The target is threonine-phosphate decarboxylase from Eubacteriales: MKILGKQPSREKCAESGWFATDYLLDAPIDKAFILSLRPLGSFVYLDMLKEPFFKIENDYYMIKGVQGKDYFRIAVHGKHEDELQRLEEFLYSGQKKE

The starting binder is an antibody Fv: VH: QVQLQESGPGLVKPSETLSLTCTVSGFSVRFDIWHWVRQAPGKGLEWLGVILGGEVTQYNTPFTSRLTISVDTSKNQFSLKLSSVTAADTAVYYCARGKGYAIDHWGQGTLVTVSS VL: EIVLTQSPDFQSVTPKEKVTITCRASQSVSSRLHWYQQKPDQSPKLLIKHASTLASGIPSRFSGSGSGTDFTLTINSLEAEDAATYYCQQFYSAPLTFGQGTKLEIK

The predicted pose of the binder on its target:
């Protein structure tokens, strides 16, 4: 599963200073991808729902999405953009495998 | 401290739409999992549905045609609308927060009576 | 949908006794079951998570056990303040469902 690109999220960030970015994938989000995110923070995966929801959260950012969609979202406060950059490096480095 | 407070009319006429709002303080409504649960007088708890991450919803099966749960992030509120109500919809309505997999904070509840 | 059946529906109890409430699921829910306490005229309160884990601030006299289809809530030394209705709730499959409740009253 590879990240094809990113774009500003259609989700409105009404909370002061928060920004959301959508990350487009080459395939639908599967369970293996969701579980690979577990080390990044507080992990919630509602696999009992017809549209399984996942959320990973720490002091810097939140990752959320729905299993089976071809994108996920990362919300971050602007003062933590360096943490977003580190997360992106982690996500892209995982994609370099064959 | 997360606090939840239900508000809305206590009396609704049959066939009309029941509309309730939950005001959330102490945490952002966009970052967690938000439930509506009701309890008819003298009866048990009934899960109505959930809104996740500010936009993804799932409703209990009997309510899928009548129920809408929505979020207003600018007011830090989430809302319930239940159309075509009958006397069977008379209940105490609770808004609640899901932290992880459990409902760990509940509002005080508000009684809505559907009068014939 | 998964039906949760509690036993008993009602029990009159004496302080300091051990009280056991059961919840039986219509199909396996693994350990994905919570317990809630609702005192008269109050909102429900989370008591036990994932069948057996005490929620924050809950006294150690409460315990939960079970997996699959059969679950038990135990109060090892009942106190007067424990007079309430107790609900189990599964989160294994949507829709999320509650048991019908078990009401405990003090003799």
């Amino acid at each position: 599963m590879k990240i094809l690109g990113k774009q500003p999220s259609r989700e409105k960030c009404a909370e002061s200073g928060w920004f959301a970015t959508d990350y487009l994938l080459d395939a639908p989000i599967d369970k293996a991808f969701i579980l690979s995110l577990r080390p990044l923070g507080s992990f919630v995966y509602l696999d009992m729902l017809k549209e399984p929801f996942f959320k990973i959260e720490n002091d810097y950012y939140m990752i959320k999405g729905v299993q089976g969609k071809d994108y996920f979202r990362i919300a971050v406060h602007g003062k933590h953009e360096d943490e977003l950059q580190r997360l992106e490096e982690f996500l892209y480095s995982g994609q370099k495998k064959e | 401290q997360v606090q939840l407070q239900e508000s809305g009319p206590g009396l609704v006429k049959p066939s009309e739409t029941l509309s309730l709002t939950c005001t959330v303080s102490g945490f952002s409504v966009r970052f967690d999992i938000w439930h509506w649960v009701r309890q008819a007088p003298g009866k048990g708890l009934e899960w109505l549905g959930v809104i996740l991450g500010g936009e993804v919803t799932q409703y209990n099966t009997p309510f899928t045609s009548r129920l809408t749960i929505s979020v207003d992030t600018s007011k830090n509120q989430f809302s319930l609308k239940l159309s075509s109500v009958t006397a069977a919809d008379t209940a105490v309505y609770y808004c609640a927060r899901g932290k992880g997999y459990a409902i760990d904070h509940w509002g005080q509840g508000t009684l809505v009576t559907v009068s014939s | 949908e998964i039906v949760l059946t509690q036993s008993p529906d009602f029990q009159s109890v004496t302080p300091k006794e051990k009280v056991t409430i059961t919840c039986r699921a219509s199909q396996s829910v693994s350990s994905r079951l919570h317990w809630y306490q609702q005192k008269p005229d109050q909102s429900p309160k989370l008591l036990i998570k994932h069948a057996s884990t005490l929620a924050s601030g809950i006294p150690s006299r409460f315990s939960g056990s079970g997996s699959g289809t059969d679950f038990t809530l135990t109060i090892n030394s009942l106190e007067a303040e424990d007079a309430a209705t107790y609900y189990c709730q599964q989160f294994y499959s949507a829709p999320l469902t509650f048991g019908q409740g078990t009401k405990l009253e003090i003799k």

The site combines strands bearing hydrophobic residues (Leu46, Phe53, Met62) and basic ones (Lys55, Lys64, Arg73) with loops around Glu11 and from Asp47 to Glu51. Binder residues are marked HC (heavy chain) or LC (light chain) and numbered sequentially along each chain; unmarked residues are the target's. All structures, gains, losses and ties here are computational estimates, not measurements. Each variant is compared with the baseline, the best design so far.

Q: What do LC Ala94Gly and LC Leu96Phe do together?

A: The pair is computed to be unfavorable. In the baseline, LC Ala94 shares a backbone hydrogen bond with Met48, which LC Leu96 grazes. The variant cannot be placed reliably, so the cause is unclear.

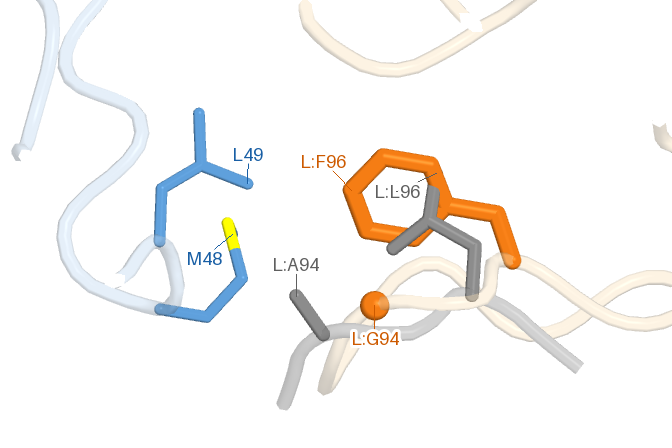
LC Ala94Gly and LC Leu96Phe near Met48 and Leu49, with old side chains gray, new ones orange and target residues blue. These views use one predicted model apiece and draw its polar contacts as dashes; some don't hold up in repeat predictions, and the text doesn't count them.

Q: How does LC Arg32Gln fare?

A: It is computed to be unfavorable. LC Arg32 forms a salt bridge with Asp47 that neutral glutamine cannot reproduce. That loss is a plausible cause, though the variant's pose is uncertain.

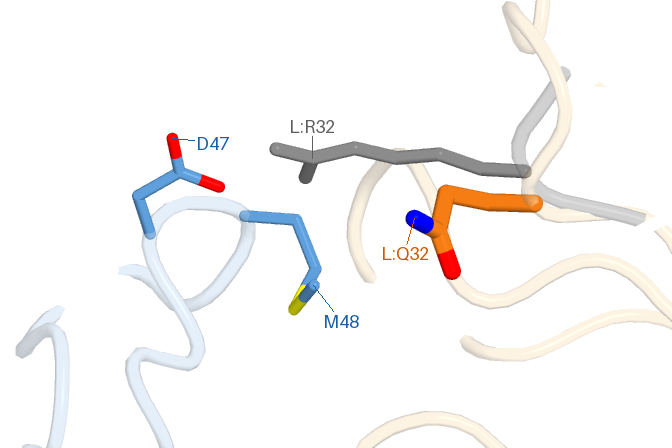
LC Arg32Gln beside Asp47 and Met48.

Q: What about HC Tyr101Val with LC Ser93Arg?

A: The computed effect is roughly neutral, and neither is kept. Valine still contacts Leu46 but gives up tyrosine's packing with Val44 and Tyr45 and its hydrogen bond to the Tyr45 backbone. LC 93 only brushes Met48 either way.

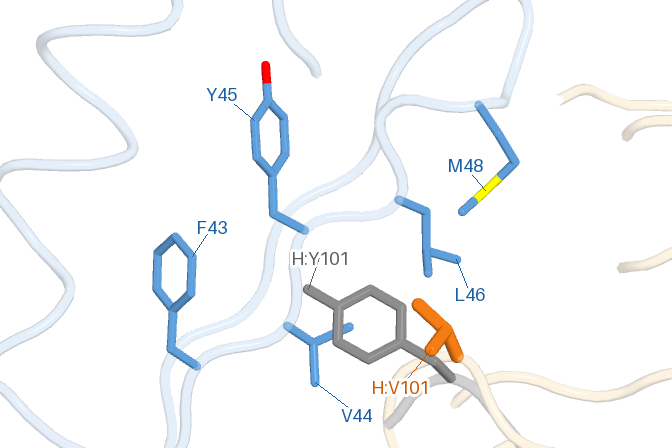
HC Tyr101Val with Val44, Tyr45 and Leu46.

Q: What follows from HC Phe27Leu plus HC Gly100Ala?

A: This variant is computed to be unfavorable. HC Phe27 lightly touches Glu57, and HC Gly100 skims Val44 and Leu46. Without a dependable new pose, these faint contacts explain little.

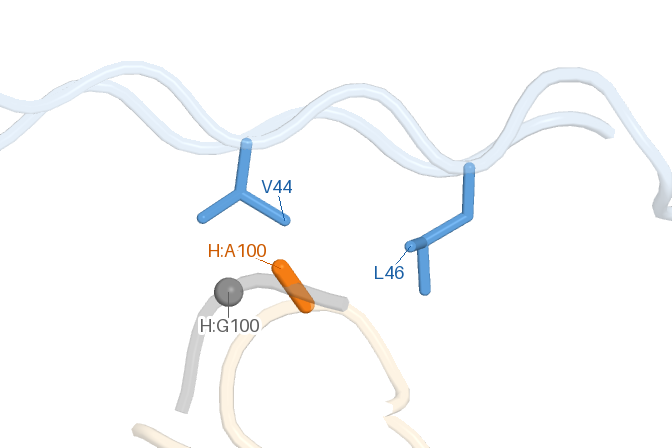
HC Gly100Ala next to Val44 and Leu46.

Q: What does HC Phe31Trp do?

A: It is computed to be favorable and becomes the baseline. Tryptophan keeps phenylalanine's Met62 contact and backbone hydrogen bond to Lys55, and also reaches Ile63, Lys64, Arg73, Ile74 and Ala75. Its larger ring probably covers these strands more fully, including the nonpolar stems of their basic side chains.

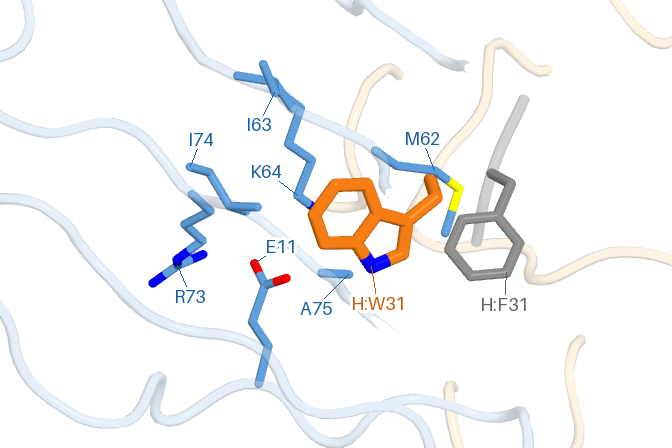
HC Phe31Trp among Met62, Lys64, Arg73 and Ala75.

Q: How does LC Ala94Tyr compare?

A: The computed result is unfavorable. Alanine now only skims Met48 and Leu49, whereas tyrosine rests against Lys50. New contacts appear elsewhere, including a hydrogen bond from HC Glu55 to Tyr71, but HC Trp31 loses its backbone bond to Lys55. The added bulk may shift the whole binder.

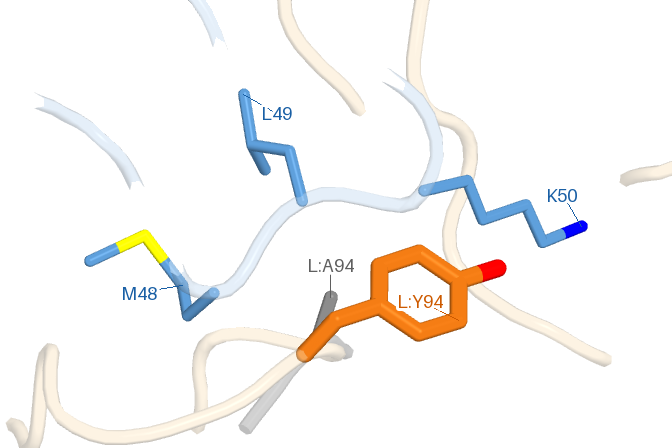
LC Ala94Tyr beside Met48, Leu49 and Lys50.

Q: And LC Phe91Ile with LC Ala94Phe?

A: Together they are computed to be strongly unfavorable. Both original residues graze Met48, and LC Ala94 also brushes Leu49. No trustworthy pose emerges. A ring at LC 94 may again fit poorly, but the two effects cannot be separated.

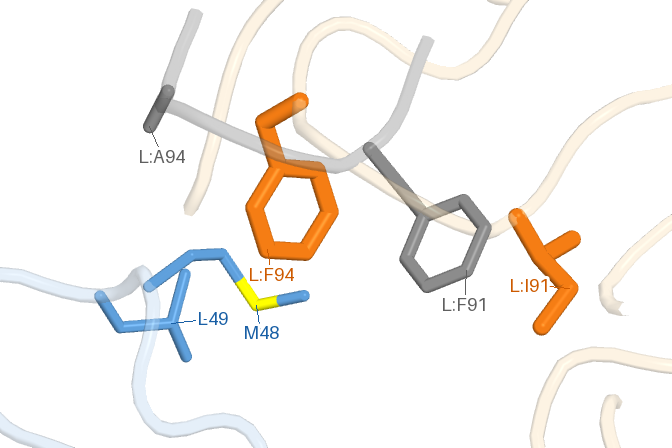
LC Phe91Ile and LC Ala94Phe near Met48 and Leu49.

Q: What happens with HC Arg30Ser and LC Phe91Leu?

A: The combination is computed to be favorable, and both carry forward. Serine gives up arginine's salt bridge with Glu11 but still touches that residue, keeps the backbone bond to Lys64, and removes a positive charge near Arg73. Leucine nestles against Met48, which phenylalanine hardly reaches. Less repulsion, better packing or both could be responsible.

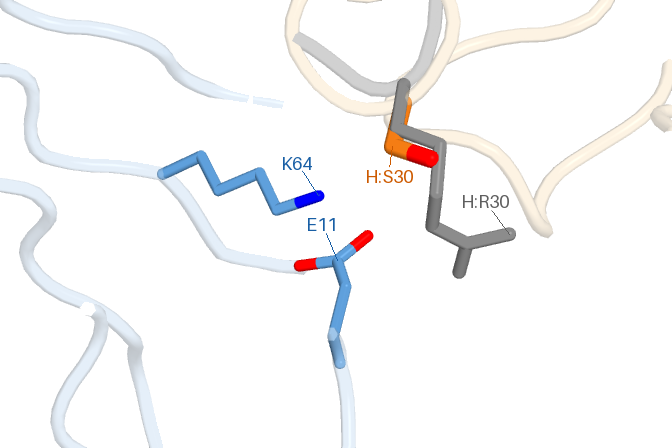
HC Arg30Ser with Glu11 and Lys64.

Q: What is the effect of HC Leu52Ala?

A: Computed to be favorable, it joins the baseline. Leucine contacts Leu46, Leu49 and Phe53, while alanine retains only Phe53. The contacts alone do not explain the gain, though a smaller side chain might relieve crowding.

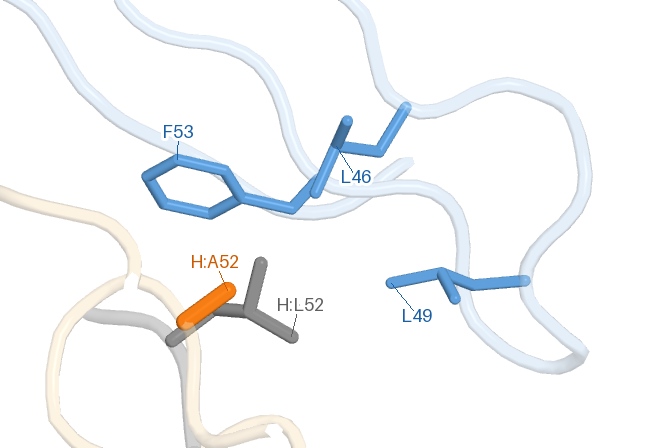
HC Leu52Ala facing Leu46, Leu49 and Phe53.

Q: How does HC Trp31Gln fare?

A: This substitution is computed to be unfavorable. Glutamine preserves the backbone bond to Lys55 and the Met62 contact but loses the rest of tryptophan's footprint. As with phenylalanine, narrower coverage is the likely shortfall.

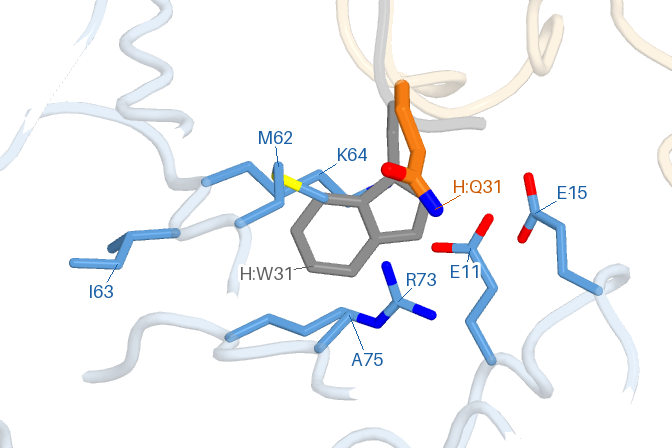
HC Trp31Gln near Met62, Ile63, Lys64 and Arg73.

Q: What about HC Gly53Leu?

A: Leucine here is computed to be unfavorable. It keeps glycine's backbone bond to Lys64 and adds packing against Phe53, Lys55 and Lys64. However, HC Ile33 loses Leu46, and HC Arg97 ends up near the similarly charged Lys55. Making room for a side chain apparently costs more than it returns.

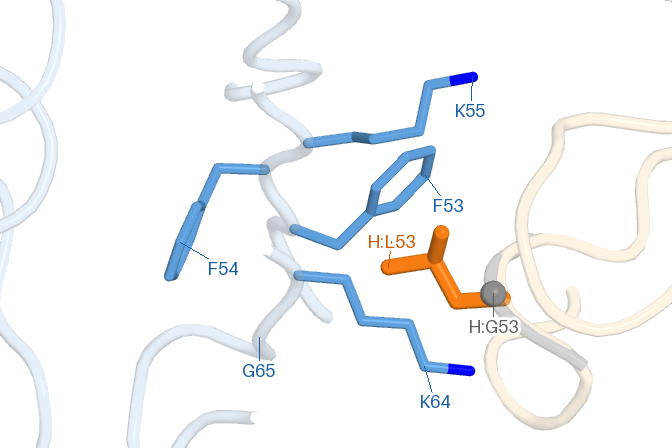
HC Gly53Leu among Phe53, Lys55 and Lys64.

Q: What does HC Tyr101Lys do?

A: It is computed to be about neutral, so tyrosine stays. Lysine retains the Met48 contact without the Leu46 packing or the hydrogen bond to Tyr45. As with valine, that bond appears dispensable.

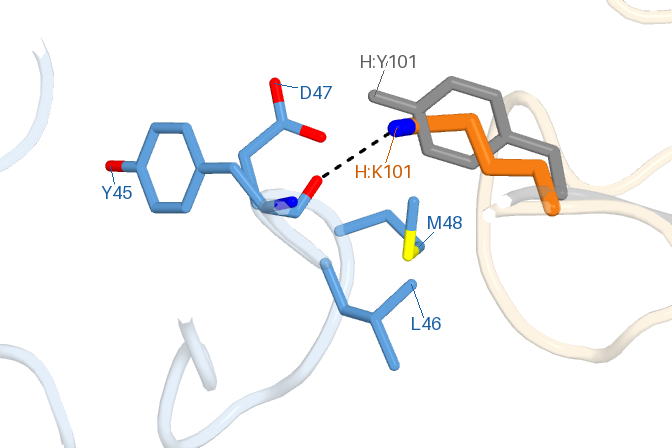
HC Tyr101Lys beside Tyr45, Leu46 and Met48.

Q: What if HC Gly54Glu and HC Glu55Gly move a glutamate by one position?

A: The swap is computed to be unfavorable. HC Gly54 has no stable contact, whereas glutamate there forms salt bridges with Lys64 and Arg73, touches Val66 and hydrogen bonds to Tyr71. HC 55 loses its faint contacts with Val66, Lys69 and Tyr71. The new charge also sits near Glu11, and HC Gly53 loses its backbone bond to Lys64, costs that may outweigh the bridges.

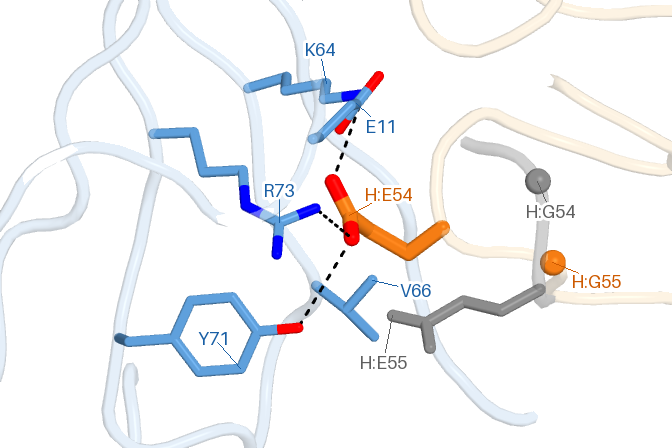
HC Gly54Glu and HC Glu55Gly near Glu11, Lys64 and Arg73, with the old binder overlaid on the new pose.

Q: How does LC Leu91Trp compare?

A: The computation finds little difference, and leucine remains. Tryptophan adds Leu46 to the existing Met48 contact, suggesting room for a larger residue but little reward.

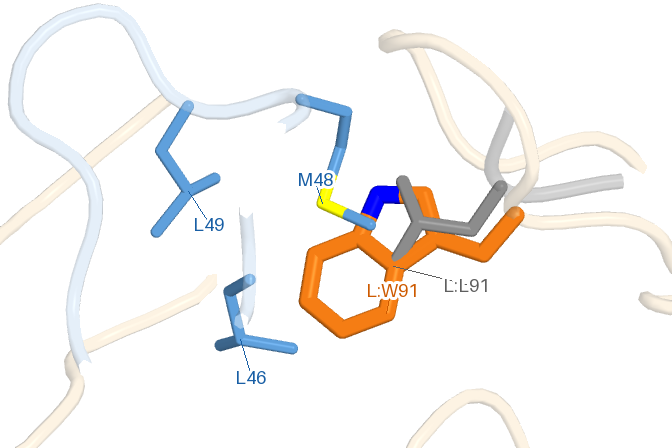
LC Leu91Trp with Leu46, Met48 and Leu49.

Q: And HC Ser30Asp?

A: It is computed to be essentially neutral and is not adopted. Serine's hydrogen bond to Glu11 gives way to a close pair of negative charges, while the backbone bond to Lys64 persists. Pairing with Glu11 seems to matter little.

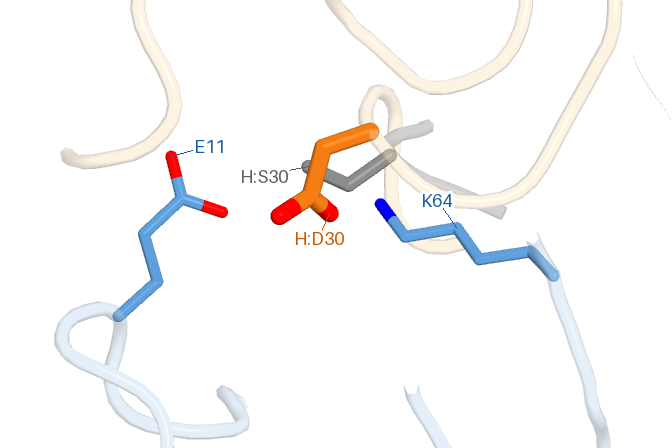
HC Ser30Asp beside Glu11 and Lys64.

Q: What comes of HC Trp31Ala with HC Tyr101Trp?

A: The pair is computed to be unfavorable. Alanine keeps the backbone bond to Lys55 but none of the ring's packing. HC Trp101 holds Met48 while losing Leu46 and the Tyr45 bond. Earlier variants point to HC 31 as the likelier cause, though this one does not isolate it.

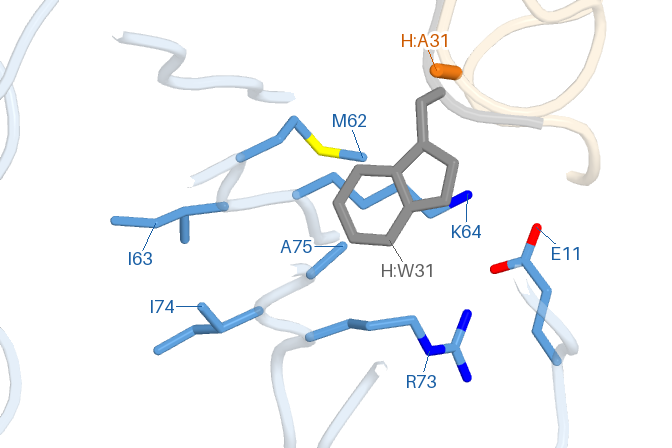
HC Trp31Ala facing Met62, Lys64, Arg73 and Ala75.

The best design combines HC Arg30Ser, HC Phe31Trp, HC Leu52Ala and LC Phe91Leu. It has a confidently predicted interface and is computed to be far more favorable than the start: VH: QVQLQESGPGLVKPSETLSLTCTVSGFSVSWDIWHWVRQAPGKGLEWLGVIAGGEVTQYNTPFTSRLTISVDTSKNQFSLKLSSVTAADTAVYYCARGKGYAIDHWGQGTLVTVSS VL: EIVLTQSPDFQSVTPKEKVTITCRASQSVSSRLHWYQQKPDQSPKLLIKHASTLASGIPSRFSGSGSGTDFTLTINSLEAEDAATYYCQQLYSAPLTFGQGTKLEIK

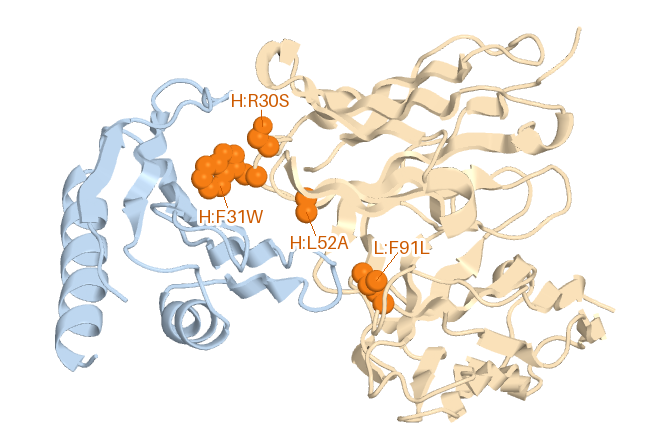
The final complex, with the target pale blue, the binder pale orange and side chains that differ from the start as orange spheres.

Against this target, the predictions favor tryptophan at HC 31, spread across the strands bearing Met62 and Arg73. They prefer small residues near Phe53, namely alanine at HC 52 and glycine at HC 53, and intact backbone hydrogen bonds to Lys55 and Lys64. Arginine suits LC 32, opposite Asp47. HC Asp32 pairs with Lys55, while HC Ile33, HC Val56 and HC Gln58 add packing, though none of these is varied.

Other positions look more permissive: serine or aspartate at HC 30, leucine or tryptophan against Met48 at LC 91, and tyrosine or lysine at HC 101. The predictions argue against shrinking HC 31, removing the charge at LC 32, placing an aromatic ring at LC 94, or gaining new contacts at the expense of those backbone bonds.